Student: The target is a RING-type domain-containing protein from Ixodidae ticks, possibly just one domain of it: MIPEVHPYTVLGFSGNLNWSTFNFVKPIDDIRVCSACGVVARKTAFLSCRHVLCEPCYEQWKTGVKVCFLDGELCPEDEVHWMQFPEEKMMSRQVGDA

The starting minibinder is: SAREVYAYLELAMEALEEMEFENKESLRAIYEYLYDRLAAFIDEMGASDEVRYEALSRLRRLYEYLMRKQ

Predicted starting complex, target first:
Amino acid sequence: MIPEVHPYTVLGFSGNLNWSTFNFVKPIDDIRVCSACGVVARKTAFLSCRHVLCEPCYEQWKTGVKVCFLDGELCPEDEVHWMQFPEEKMMSRQVGDA
Amino acid sequence: SAREVYAYLELAMEALEEMEFENKESLRAIYEYLYDRLAAFIDEMGASDEVRYEALSRLRRLYEYLMRKQ
């Protein structure tokens, strides 16, 4: 049996963790993972189209036409819901060998 | 299979419990997404009506609990 690990780059957590890769034993729920770039982010924006953006991707998205990049429907900025993934919960996830 | 459904349910419940909400509208929006996601997964797996009812009811009860705490 080959142990399955799920690699992610993390963003927005303290210290030198930014852009580090973690090999999680369990997959991280998609509401924690940026739909545009795939990072596990401490802070994510949940758009009305139900896609999730990390803060840098959100900032880029809001400077353009605010539409879903998959279906083209408007995603009003005032309908964005911010979520946080607490660092202690992220750090408590089991990691495997890289 | 039913085992896969319950594992997916646990992921949704964990996500909802860990979330820091600014307001009830955010809680509702995320819950509706997770509910629809779970329901679609259950349909894809072809799980029984009994498994479907139990799994969706557990997620709904967690949501109702969190809404009352707000």

Tutor: All the structures and binding effects we discuss come from computation rather than measurement.

Student: What happens when the binder takes E18Q, E32D and Y33W?

Tutor: Predicted affinity decreases, so the starting design remains the parent. On helix 1, neutral Q18 loses the salt bridges to target R32 and R93. On helix 2, W33 reaches target V52, but the tyrosine's hydrogen bond to target D30 goes, as does binder R37's bridge to it. Position 32 only grazes the target either way. Lost charge pairing may be responsible, though no mutation is isolated.

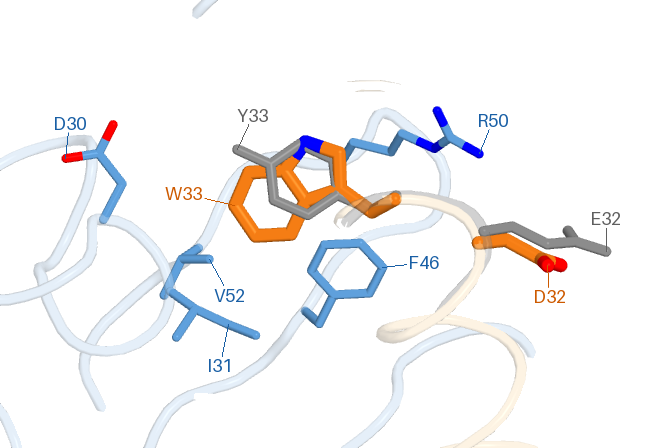
Y33W and E32D near target D30, I31, F46, R50 and V52, with old side chains gray, new ones orange and target residues blue. Each close-up shows one of several predicted models, with close polar atoms joined by dashes; only those that persist from model to model count as bonds in the text.

Student: What about A15I, M19F and I30V?

Tutor: The modelled interaction gets stronger, and this becomes the parent. In the loop after helix 1, M19 touched only target M83, whereas F19 also lies against I31, R32, Q84 and F85. I15 adds target D29, V30 adds target I31, and binder E22 gains a backbone hydrogen bond with target W82. Broader, largely nonpolar packing plausibly outweighs the loss of contacts with target D30, but the three mutations share the credit.

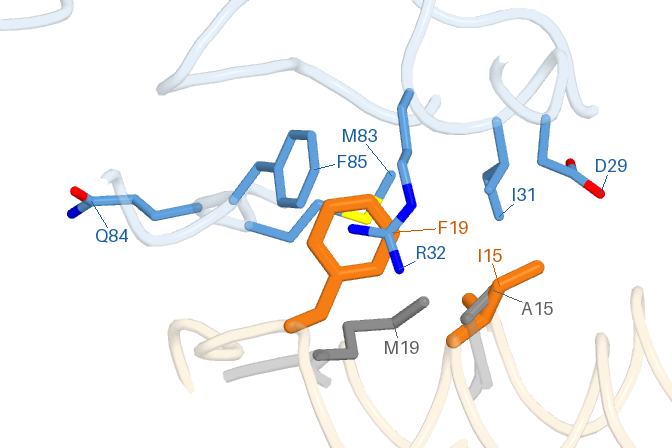
M19F and A15I with target D29, I31, R32, M83, Q84 and F85.

Student: And E14D, E32D and D36E?

Tutor: Predicted affinity is about the same, and the parent stays. The shorter D14 loses its salt bridge to target R93, E36 preserves the one to target R50, and D32 remains peripheral. The bridge from position 14 may be dispensable.

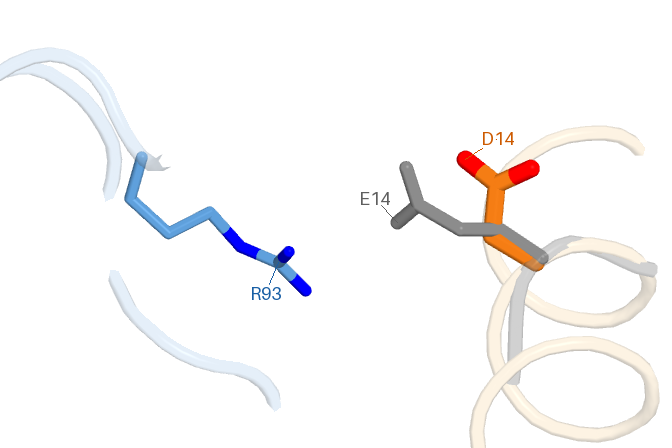
E14D with target R93.

Student: What does E18D do alone?

Tutor: It is predicted to weaken binding, so E18 stays. Aspartate keeps the salt bridges to target R32 and R93 and even adds one to K89, so the contacts don't explain the result. Perhaps glutamate's longer reach gives better geometry.

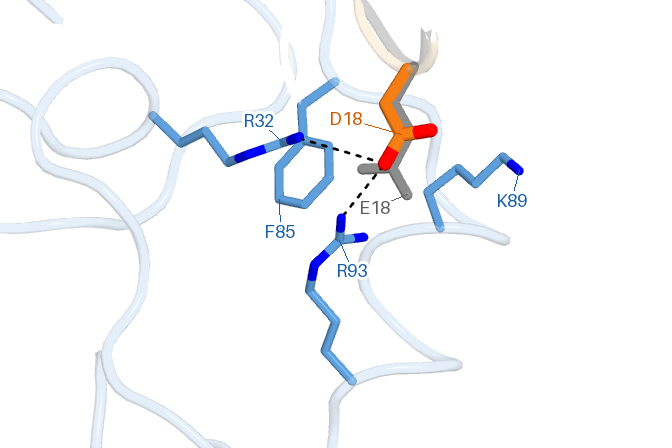
E18D among target R32, F85, K89 and R93.

Student: Suppose E18D comes with E10R and R37E?

Tutor: The modelled interaction gets much weaker, and the parent is unchanged. D18 makes the same bridges as it does alone, and position 10 has no stable contact before or after. Reversing the charge at 37 removes the salt bridge to target D29, which probably adds to the cost.

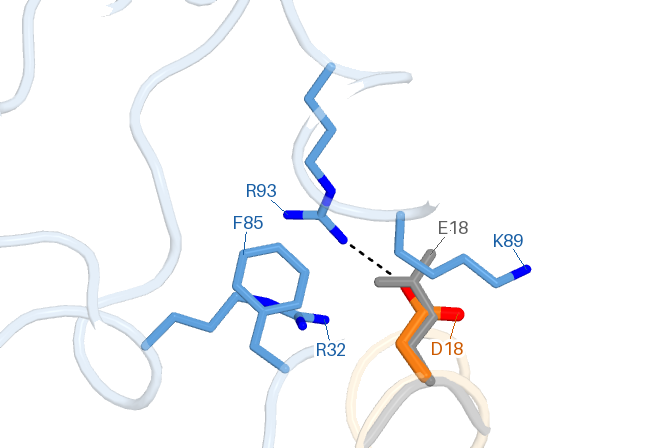
E18D with target R32, F85, K89 and R93.

Student: How does R37N fare?

Tutor: It is expected to hurt, so we keep R37. The short, neutral asparagine cannot make a salt bridge to target D29. Binder E14 also loses target R93 and ends up near D29, acid beside acid. That suggests a positive charge at 37 suits this acidic target loop.

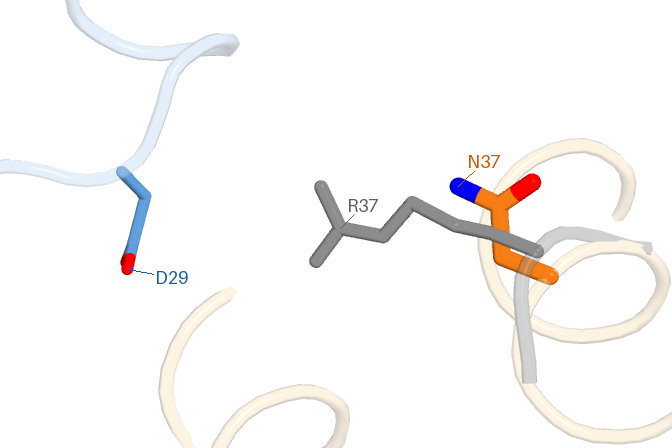
R37N with target D29.

Student: What about E22R in the binder's loop?

Tutor: Predicted affinity hardly moves, and E22 stays. Both residues rest against target W82 and hydrogen-bond to it backbone to backbone, which may be why the side chain's charge matters little.

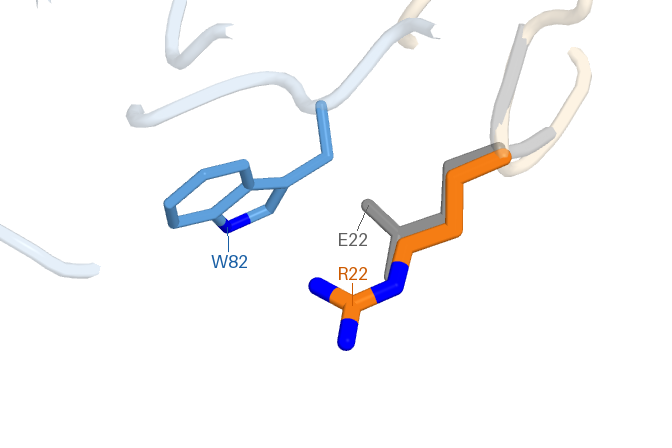
E22R beside target W82.

Student: And V30E on helix 2?

Tutor: It is predicted to weaken binding sharply, and is dropped. V30 sits against target I31, F46 and M83, while the variant has no reliable bound arrangement. Burying a charge among those greasy side chains is probably too costly.

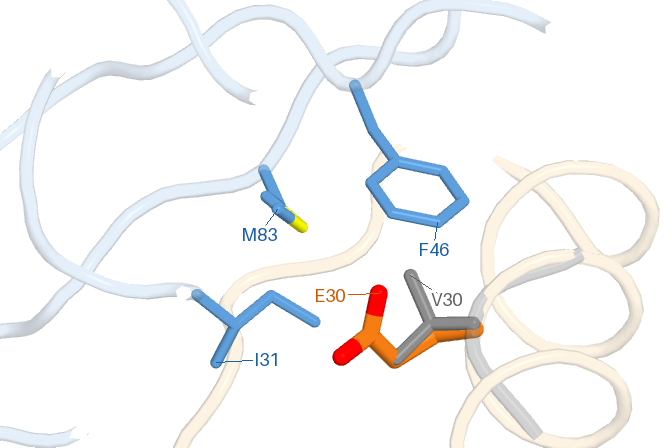
V30E laid onto the parent's pose, with target I31, F46 and M83.

Student: What does S26A do?

Tutor: Predicted affinity increases, making this the new parent. Alanine gives up serine's hydrogen bond to target H81 but still packs against it. The contacts alone don't explain the gain. Alanine may stabilize helix 2, or the hydrogen bond may not have repaid the cost of stripping water from the hydroxyl.

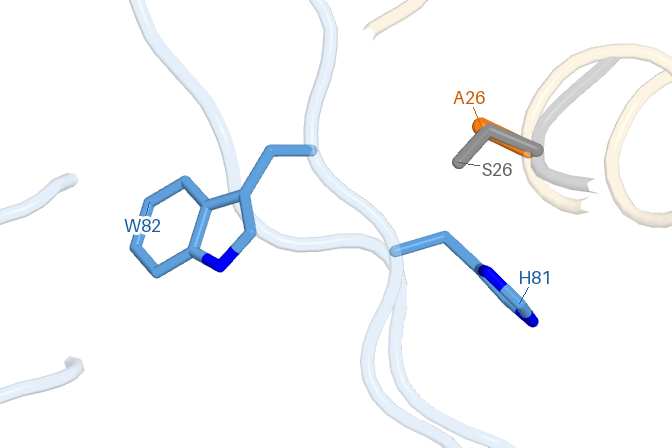
S26A beside target H81 and W82.

Student: How about E18L, F19M and D36S?

Tutor: Together they are expected to hurt a great deal, so the parent stands. L18 touches target F85 and K89 but cannot form salt bridges with R32 and R93. M19 loses target I31 and R32, and S36 gives up the bridge to target R50. New hydrogen bonds from the binder's loop to target Q84 and W82 apparently cannot compensate.

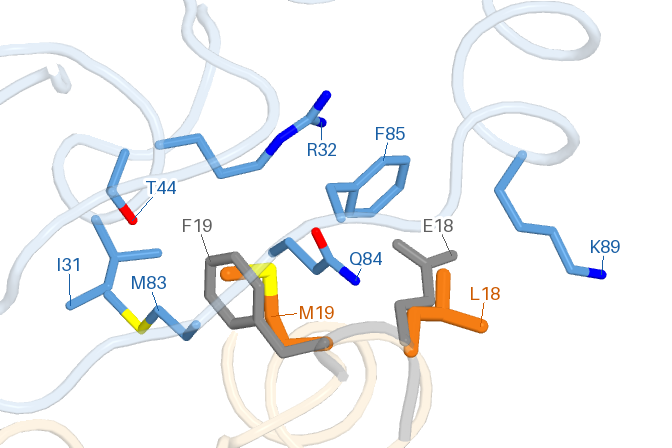
F19M and E18L with target I31, R32, M83, F85 and K89.

Student: What does E18D do now that the parent has A26?

Tutor: Again the modelled interaction gets weaker, and E18 is retained. D18 still pairs with target R32, K89 and R93, so an extra salt bridge is no guarantee of a better fit.

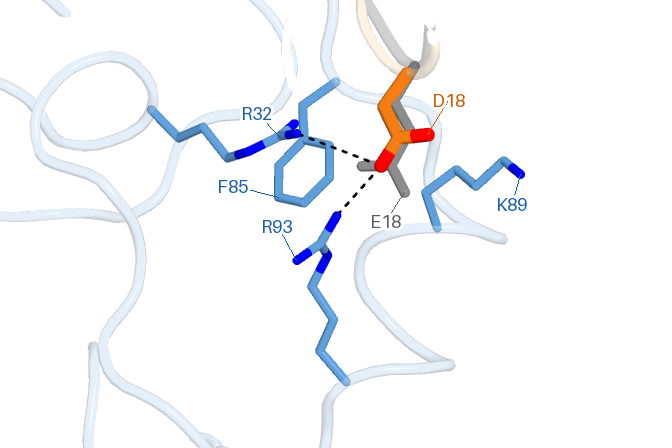
E18D near target R32, F85, K89 and R93.

Student: And A26I, D36N and R37D?

Tutor: Predicted affinity decreases steeply, and none is kept. The variant cannot be placed confidently on the target, so I can only reason from the parent. Isoleucine may crowd target H81, N36 removes the charge that paired with target R50, and D37 would put an acid opposite target D29.

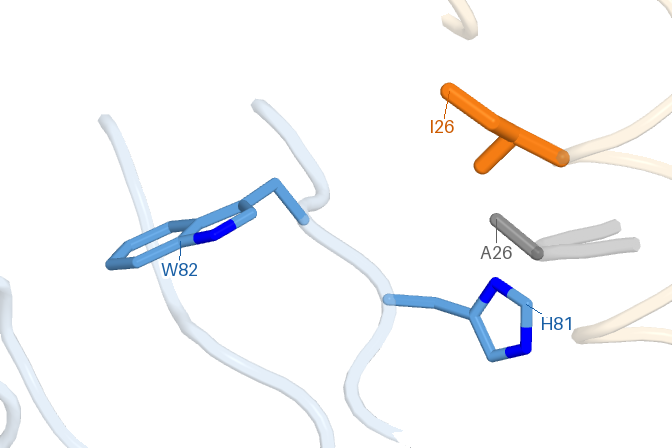
A26I beside target H81 and W82.

Student: What happens with F19W, A26T and Y33A?

Tutor: They are predicted to weaken binding greatly, leaving the parent in place. Here too the bound position is uncertain. Tryptophan may be too large for the site F19 fills, threonine adds branching beside target H81, and alanine removes the ring that covered target I31, F46 and R50. Any of these could be responsible.

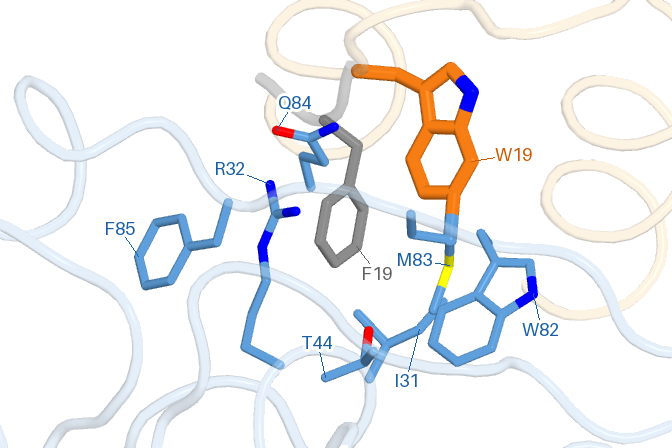
F19W with target I31, R32, W82, M83, Q84 and F85.

Student: What about F19L, E20D and E22S, all in the loop?

Tutor: The modelled interaction becomes far weaker, so we discard them. L19 retains only target M83. Positions 20 and 22 lose their backbone hydrogen bonds to target Q84 and W82, and binder V30 loses target M83. Although binder R37 regains target D30, the loop seems to come away from the target's strand. Even backbone contacts may depend on side chains holding the loop in place.

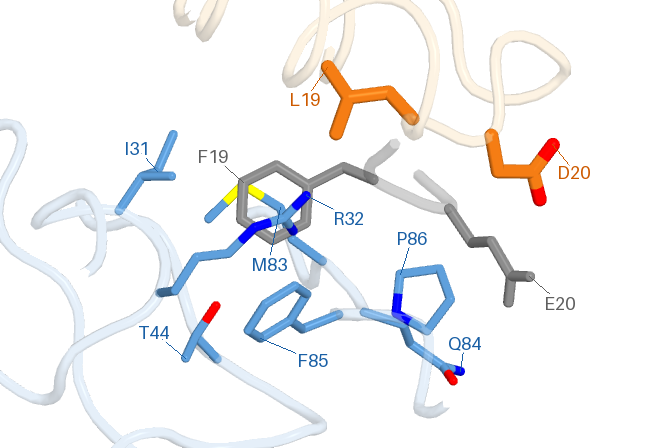
F19L and E20D with target I31, R32, M83, Q84, F85 and P86.

Student: And R3Y, A7E and L66K?

Tutor: These are expected to help, and the design becomes the parent. Positions 3 and 7 on helix 1 and 66 on helix 3 have no lasting target contact before or after, so contacts offer no explanation. An effect on the binder's fold or surface charge is possible.

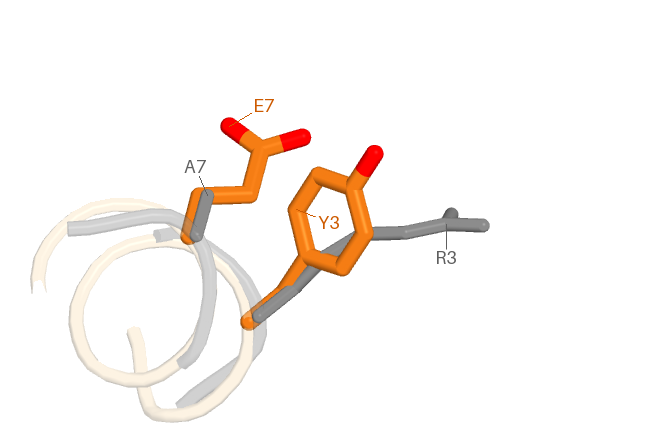
R3Y and A7E, with no target residue close enough to draw.

Student: How do E14Q, E20A and V30L fare?

Tutor: Predicted affinity decreases drastically, and the parent stays. No dependable pose emerges. Q14 removes the charge facing target R93, A20 trims a residue that lay against target P86, and L30 might fit poorly against target I31, F46 and M83. Their effects cannot be separated.

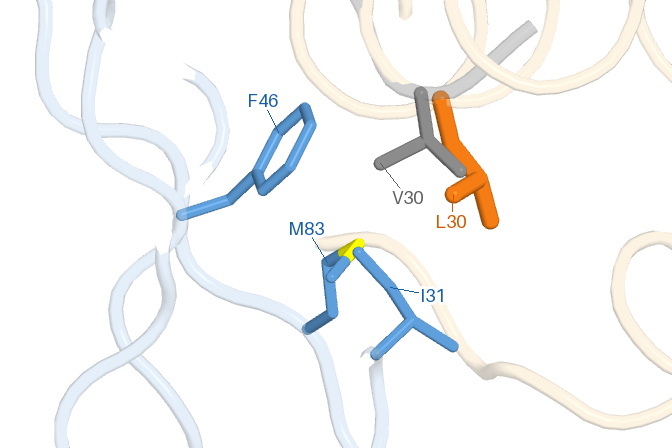
V30L with target I31, F46 and M83.

Student: Which design is best overall?

Tutor: The one carrying A15I, M19F, I30V, S26A, R3Y, A7E and L66K. It is predicted to bind far more strongly than the start, with a confidently modelled interface: SAYEVYEYLELAMEILEEFEFENKEALRAVYEYLYDRLAAFIDEMGASDEVRYEALSRLRRLYEYKMRKQ

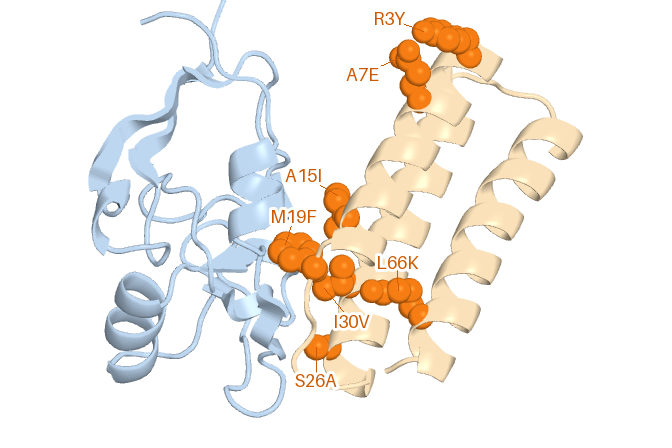
The final complex, with the target pale blue, the binder pale orange and side chains that differ from the start as orange spheres.

Student: So what does this target want from a binder?

Tutor: The predictions favor a nonpolar center, with binder I15, F19, V30 and Y33 covering the area around target I31, F46, M83 and F85. Phenylalanine at 19 packs broadly, though it was never changed alone. Small alanine suits position 26 beside target H81, and loop residues 20 and 22 pair backbone to backbone with target Q84 and W82.

Around that center, they favor complementary charges: glutamate at 18 for target R32 and R93, arginine at 37 for target D29 and, less certainly, an acid at 36 for target R50. The clearest things to avoid are a buried acid at 30, a shortened side chain at 18 and loss of the positive charge at 37. Bulk at 26 and replacements for F19 or Y33 also look unfavorable, but that evidence comes only from combined mutations.